# Shaping a minibinder against heat shock protein HslJ

The target is heat shock protein HslJ from Intrasporangiaceae, possibly just one domain of it, and the binder is a 63-residue miniprotein. Every structure here, and every gain, loss or tie, comes from computation rather than measurement.

Target sequence: MTENVADNTAGNTAGNTAGNAIHGTEWTVQELGGEVTAPPKPQLSFGADGRLTGTTGVNRLMGEFEVRDGLLVVGNAATTRMAGPPEAMAQEQRLLELLGAEQAFVITGDRLEIGDGEAAALLVRPSIQPVPGEAAAGGAGSAETA

Starting binder: MSELEKLLRKNKKYRKLLKIFKEFEEYSPADSYQLISFLNGVDFYVYKDEDGKWKLERIEFKN

The starting design meets the target in two ways. Its first strand and the following loop run along a target strand, with backbone hydrogen bonds from binder Leu35, Ser37 and Leu39 to target Arg81, Thr79 and Ala77, respectively. Its second helix lies alongside, setting Leu17, Ile20, Phe24 and Tyr27 against a surface that includes target Arg60, Met62 and Asn76. Binder Glu23 adds a salt bridge to target Arg51.

Each mutant is built from the current lead, the best design so far, and compared with it. Mutations always refer to the binder.

## 1. F38M

F38M, in the loop after the first strand, is disfavored by the calculation. Phe38 rests against target Asn76 and Ala78, whereas the methionine mutant cannot be placed reliably on the target. A flexible chain may be a poor substitute for the broad, rigid ring. Phe38 stays.

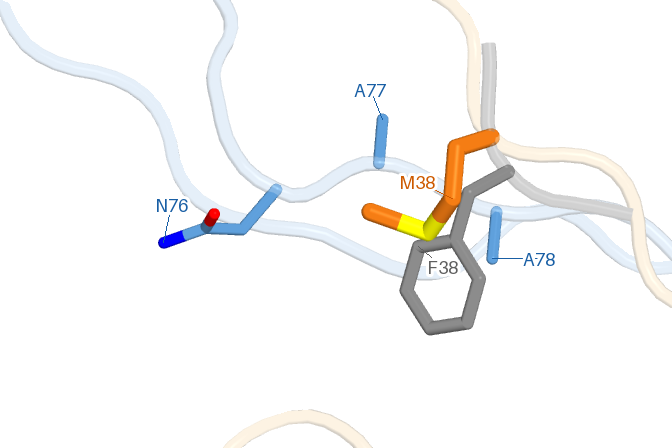
F38M beside target Asn76, Ala77 and Ala78, with the old side chain in gray, the new one in orange and target residues in blue. Dashes in these pictures mark polar contacts in a single prediction; a bond that most other predictions lack is treated as absent in the text.

## 2. S37T

With S37T, in the first strand, the modelled interaction is essentially unchanged. Both serine and threonine make a backbone hydrogen bond to target Thr79 and touch target Arg81. Threonine suits strands, but its extra methyl group finds no new partner, and the starting design remains the current lead.

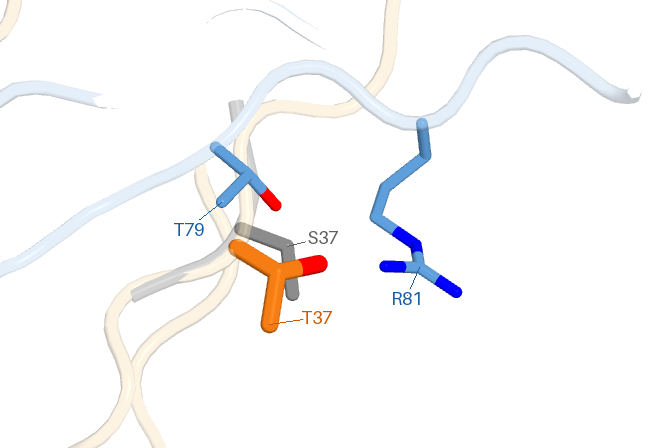
S37T with target Thr79 and Arg81.

## 3. E23G

E23G, in the second helix, is expected to enhance affinity. Glu23 lies against target Arg51 and forms a salt bridge with it; glycine gives that up and only grazes target Met62.

The contacts do not explain the gain, especially as glycine usually destabilizes helices. Perhaps the salt bridge is worth little, as is common when charges compete with water. This mutant becomes the current lead.

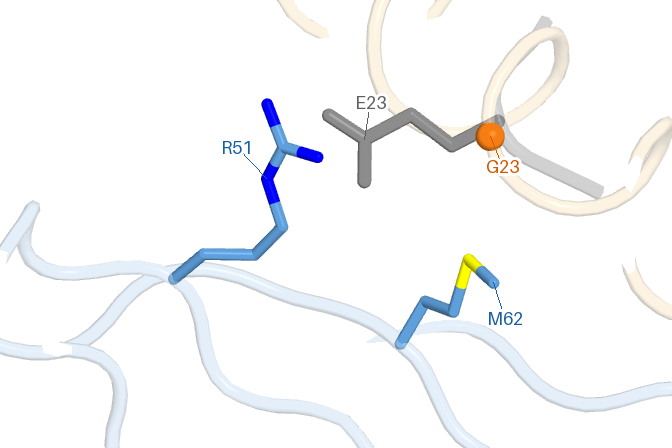
E23G with target Arg51 and Met62.

## 4. F24L

Making F24L in the same helix gives a design that is predicted to bind much more tightly. Phe24 contacts target Arg60, Met62, Ala78, Thr79 and Thr80. Leucine keeps all but Thr80, and the binder shifts. Binder Lys16 now reaches target Glu64, Ile20 reaches Ala77, and Ser28 takes over from Tyr27 against Arg60.

The strand pairing changes register too. Binder Leu35 leaves target Arg81, and the backbone bonds now join binder Ser32 to Arg81, Gln34 to Thr79, Ile36 to Ala77, and both Phe38 and Leu39 to Gly75. The smaller hydrophobic side chain plausibly allows a fit that the ring obstructed. F24L joins E23G in the current lead.

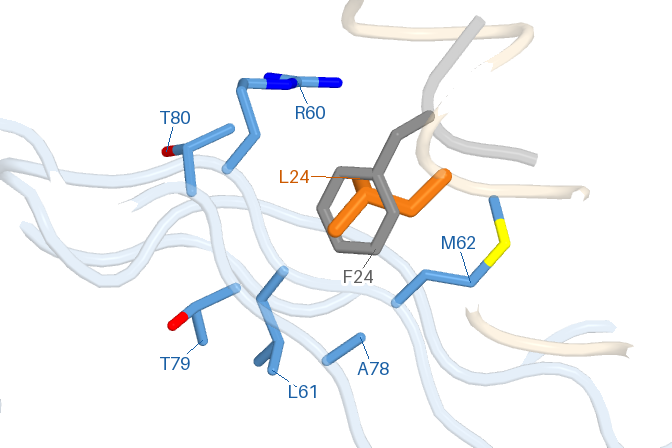
F24L among target Arg60, Leu61, Met62, Ala78, Thr79 and Thr80.

## 5. S32L

S32L, at the start of the first strand, is far inferior by the score. Ser32 sits against target Arg81 and hydrogen-bonds to it, both backbone to backbone and through a further bond. With leucine, the model finds no dependable binding arrangement. Either the added bulk or the missing hydroxyl could be responsible, and the mutation is dropped.

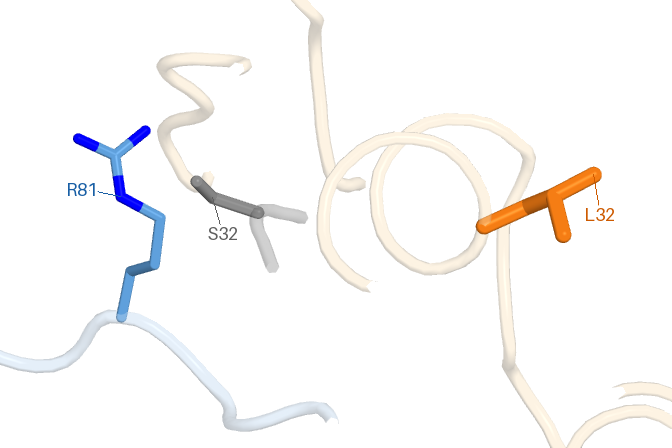
S32L near target Arg81, with the mutant laid onto the current lead's pose.

## 6. S37F

The modelled interaction gets much weaker with S37F. Since the register shift, Ser37 in the first strand only brushes target Gly75 and Asn76. Phenylalanine presses against Asn76 and binder Phe38 picks up target Ala77, but binder Leu39 loses its backbone hydrogen bond to Gly75.

The ring seems to gain surface contact at the expense of backbone pairing. Threonine was tolerated here, though it is far smaller and was tried in the earlier pose. Ser37 is kept.

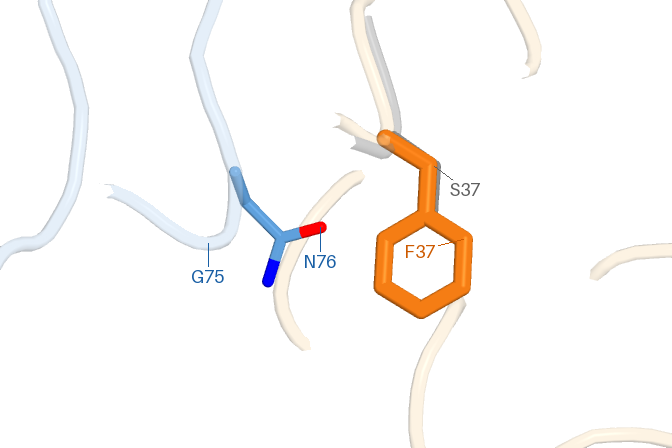
S37F with target Gly75 and Asn76.

## 7. S32A

The calculation strongly disfavors S32A. Where serine hydrogen-bonds to target Arg81, alanine leaves the whole binder without a trustworthy placement. Alanine is simply serine without its hydroxyl, so crowding cannot explain this result, and the polar group looks important. The current lead is unchanged.

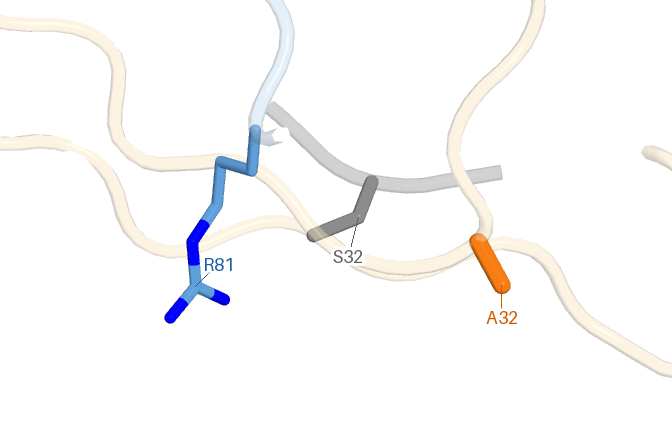
S32A near target Arg81, overlaid on the current lead's pose.

## 8. L24M

L24M, in the second helix, is expected to reduce affinity sharply. Methionine retains leucine's contacts with target Met62, Ala78 and Thr79 but loses Arg60, and the binder moves. Binder Tyr27 returns to Arg60, adding a hydrogen bond involving the backbone, and Leu35 returns to target Arg81. The contacts that Lys16, Ile20 and Ser28 gained with F24L disappear.

Phenylalanine, methionine and leucine are all hydrophobic, so leucine's compact, branched shape is probably what sets it apart. Leu24 stays.

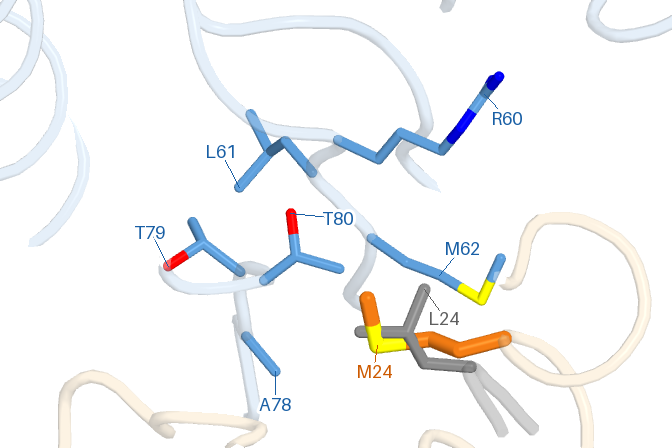
L24M among target Arg60, Leu61, Met62, Ala78, Thr79 and Thr80.

## 9. S32G

With S32G, the binder is predicted to bind far more weakly. Serine's hydrogen bonds and contact with target Arg81 give way to a complex that cannot be modelled with confidence. Glycine may also loosen the strand, but what it shares with leucine and alanine is the lack of a hydroxyl, the simplest explanation for all three results. Serine remains.

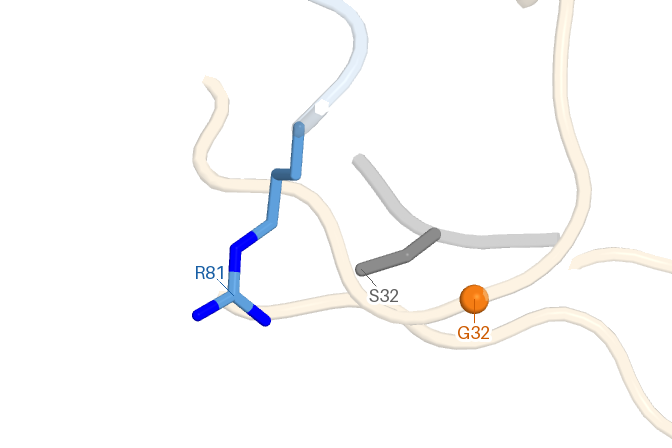
S32G near target Arg81, superimposed on the current lead's pose.

## 10. Y27L

Y27L, late in the second helix, comes out about level by the score. Leucine touches target Met62 just as tyrosine does, and elsewhere binder Ser37 gains a hydrogen bond to target Asn76. A nonpolar surface against the methionine appears sufficient, with no need for the ring or its hydroxyl. The current lead keeps Tyr27.

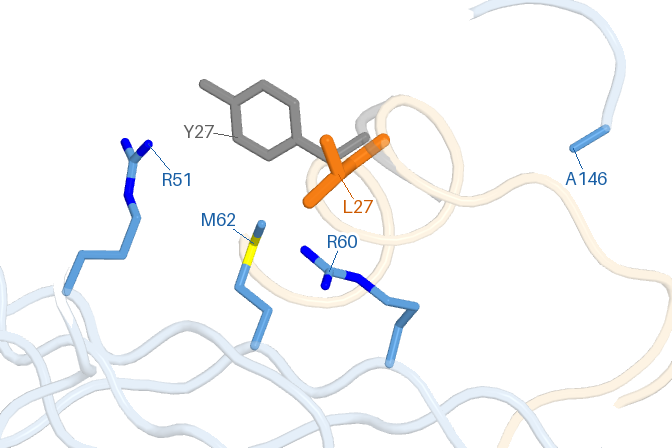
Y27L with target Arg51, Arg60, Met62 and Ala146.

## 11. L17M

For L17M, earlier in that helix, the modelled interaction weakens greatly. Leu17 leans on target Asn76, which methionine hardly reaches. The binder slides, and contacts from the starting design reappear: binder Tyr27 with target Arg60, Leu35 with Arg81, and the Ser37 backbone bond to Thr79. Meanwhile Lys16 leaves target Glu64, Ile20 leaves Ala77, and Ser28 leaves Arg60.

As at position 24, a branched leucine seems to hold the helix in place better than a flexible methionine. The mutation is not kept.

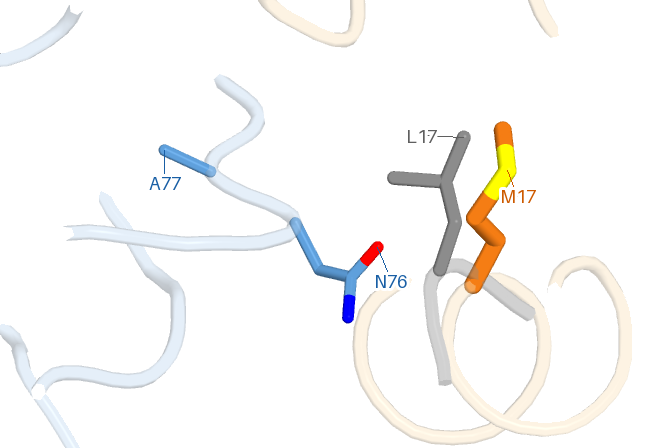
L17M with target Asn76 and Ala77.

## 12. Y45Q

Y45Q, in the second strand, is heavily disfavored by the calculation. Tyrosine and glutamine both contact target Arg81, but the surroundings change. Binder Ser32 no longer nestles against Arg81, Ile36 loses target Leu96, and Phe38 loses Asn76. New contacts from Leu35 to Ala78 and from Ser37 to Asn76 evidently do not compensate.

An aromatic face is a good partner for arginine's flat, charged end, and it may also brace the binder's own sheet. Tyr45 stays.

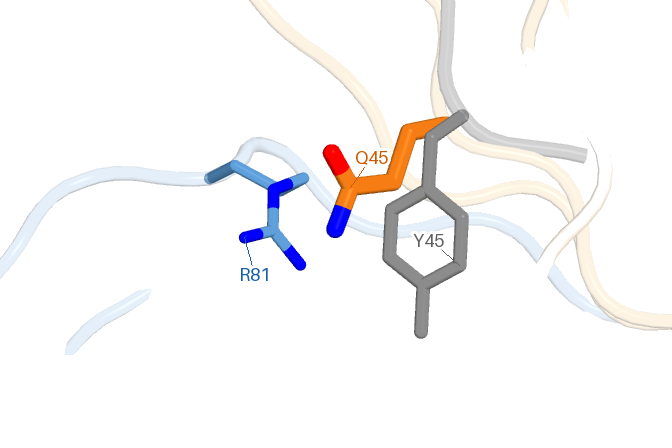
Y45Q with target Arg81.

## 13. Q34A

Expected affinity scarcely moves with Q34A, in the first strand. Alanine preserves both the backbone hydrogen bond to target Thr79 and the contact with Arg81. Elsewhere, binder Ser37 gains a hydrogen bond to target Asn76 while Phe38 loses touch with it. This position seems to contribute mainly through its backbone, and the current lead stands.

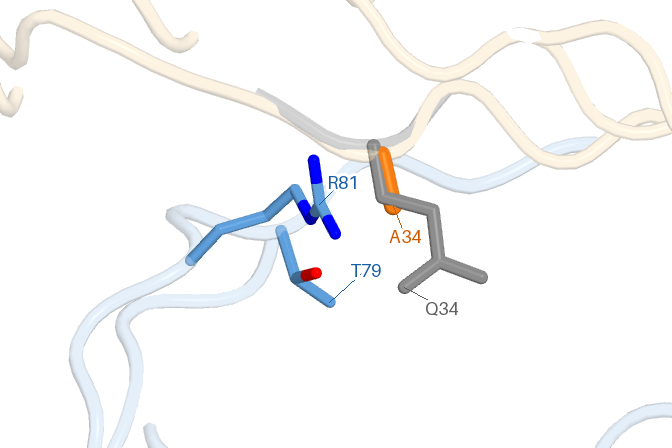
Q34A with target Thr79 and Arg81.

## 14. L35V

The L35V mutant, also in the first strand, is much inferior by the score. Leu35 makes only glancing contact with target Ala77 and Ala78. Valine instead meets target Arg81 as the binder slips toward its starting register, with binder Ser37 bonded to Thr79, Ile36 against Thr80 and Tyr27 against Arg60. The Lys16, Ile20 and Ser28 contacts gained with F24L vanish again.

Leucine's own light contacts do not account for this, though its longer side chain may help set how helix and strand fit together. It is retained.

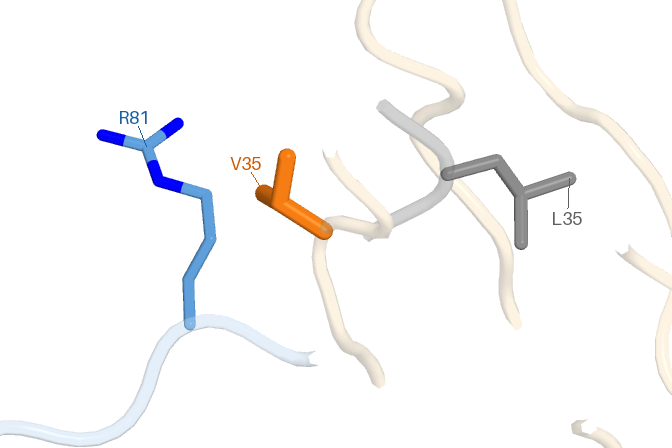
L35V near target Arg81, with the current lead laid onto the mutant's pose.

## 15. L39E

L39E, in the loop after the first strand, is predicted to bind much more weakly. Leu39 lies against target Gly75 and shares a backbone hydrogen bond with it. Glutamate, in a different binder pose, contacts target Asn76 and Ala77 and hydrogen-bonds to the backbone of each.

A charged group is costly to shield from water, which may disrupt the arrangement that leucine supports despite the new bonds. The current lead keeps Leu39.

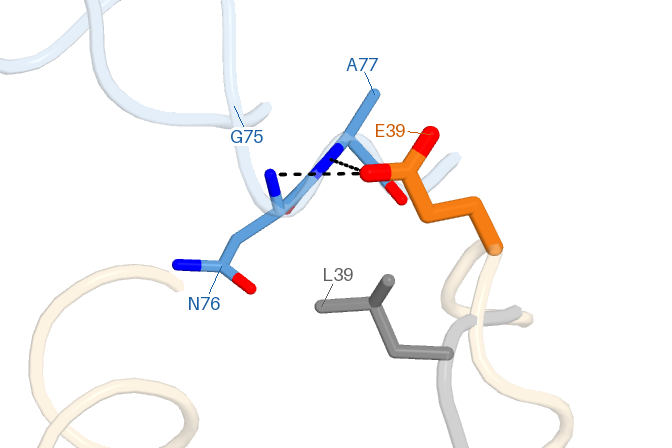
L39E with target Gly75, Asn76 and Ala77, with the current lead laid onto the mutant's pose.

## 16. A30L

A large drop in affinity is expected from A30L, in the loop between the second helix and the first strand. Ala30 tucks against target Thr80, while the leucine mutant has no convincing docked position. There is probably room for a methyl group here and little more. Alanine stays.

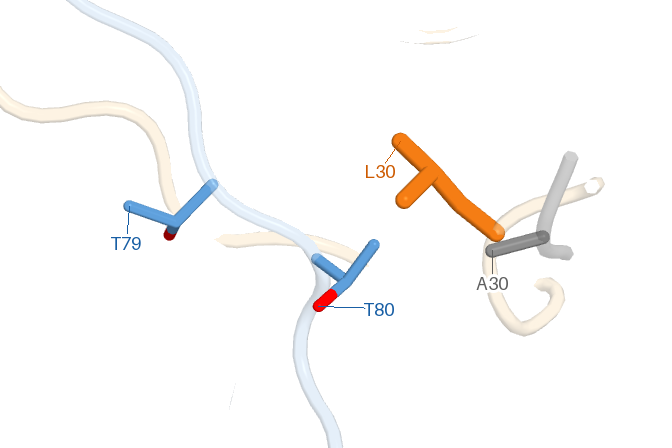
A30L near target Thr79 and Thr80, overlaid on the current lead's pose.

## 17. I20M

I20M, in the second helix, makes the modelled interaction far weaker. Ile20 bridges two target strands, touching Met62, Gly63 and Glu64 on one and Asn76 and Ala77 on the other. With methionine, the binder's placement becomes uncertain. Isoleucine's stiff, branched shape likely fills this spot better than a longer, floppier chain, and it is kept.

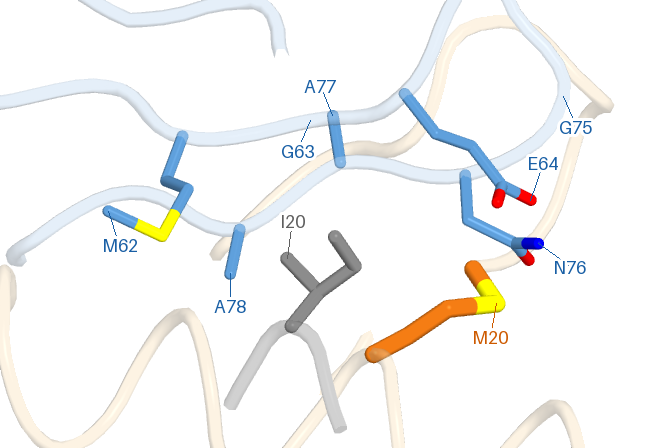
I20M among target Met62, Gly63, Glu64, Gly75, Asn76, Ala77 and Ala78, superimposed on the current lead's pose.

## 18. Y33K

The calculation comes down firmly against Y33K, in the first strand. Tyr33 covers target Thr79 and Thr80, and the lysine mutant yields no reliable model of the complex. Lysine lacks the ring's broad surface and brings a positive charge near target Arg81, either of which could hurt. The mutation is dropped.

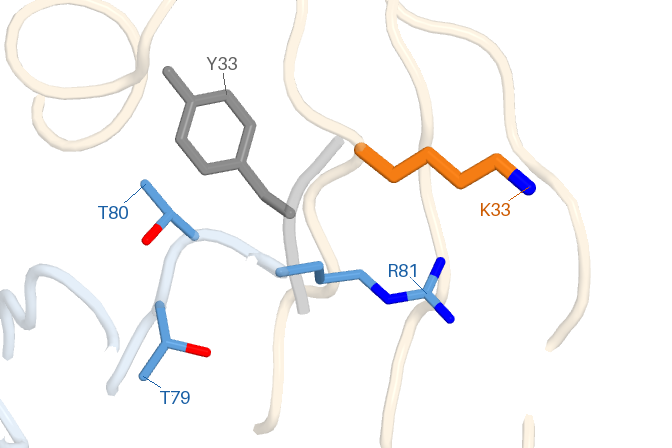
Y33K near target Thr79, Thr80 and Arg81, laid onto the current lead's pose.

## What HslJ wants from a binder

The best design overall is E23G/F24L, which has a confidently modelled interface and is predicted to bind far more tightly than the starting design.

Final binder: MSELEKLLRKNKKYRKLLKIFKGLEEYSPADSYQLISFLNGVDFYVYKDEDGKWKLERIEFKN

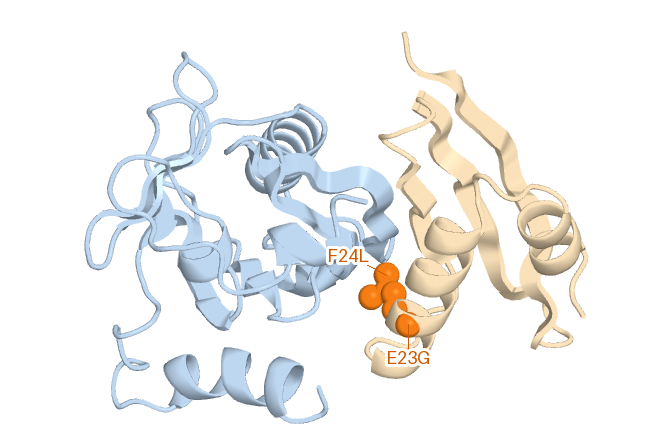
The whole final complex, with the target in pale blue, the binder in pale orange and the positions of E23G and F24L marked by orange spheres.

The predictions favor a binder that pairs its backbone with the target stretch from Gly75 to Arg81, using positions 32, 34, 36, 38 and 39. Beside that pairing, they favor branched hydrophobic side chains on the helix: Leu17 against target Asn76, Ile20 between the target strands, and Leu24 against target Arg60, Met62, Ala78 and Thr79. Glycine at 23 is preferred to a salt-bridging glutamate, for unclear reasons.

Around target Thr79 to Arg81, the models prefer a small Ala30, a hydroxyl at 32, and tyrosines at 33 and 45. Binder Glu57 also forms a salt bridge with Arg81, while binder Arg58 puts a like charge nearby; neither was varied. Leucine is favored at 35 and 39, as is phenylalanine at 38, though that was tested only in the starting pose. Positions 27 and 34 tolerate leucine and alanine, respectively.

The calculations argue against methionine at 17, 20, 24 or 38, large side chains at 30 or 37, lysine at 33 and glutamate at 39. They also disfavor changes that let the binder slip back toward its starting register, even when new contacts appear along the way.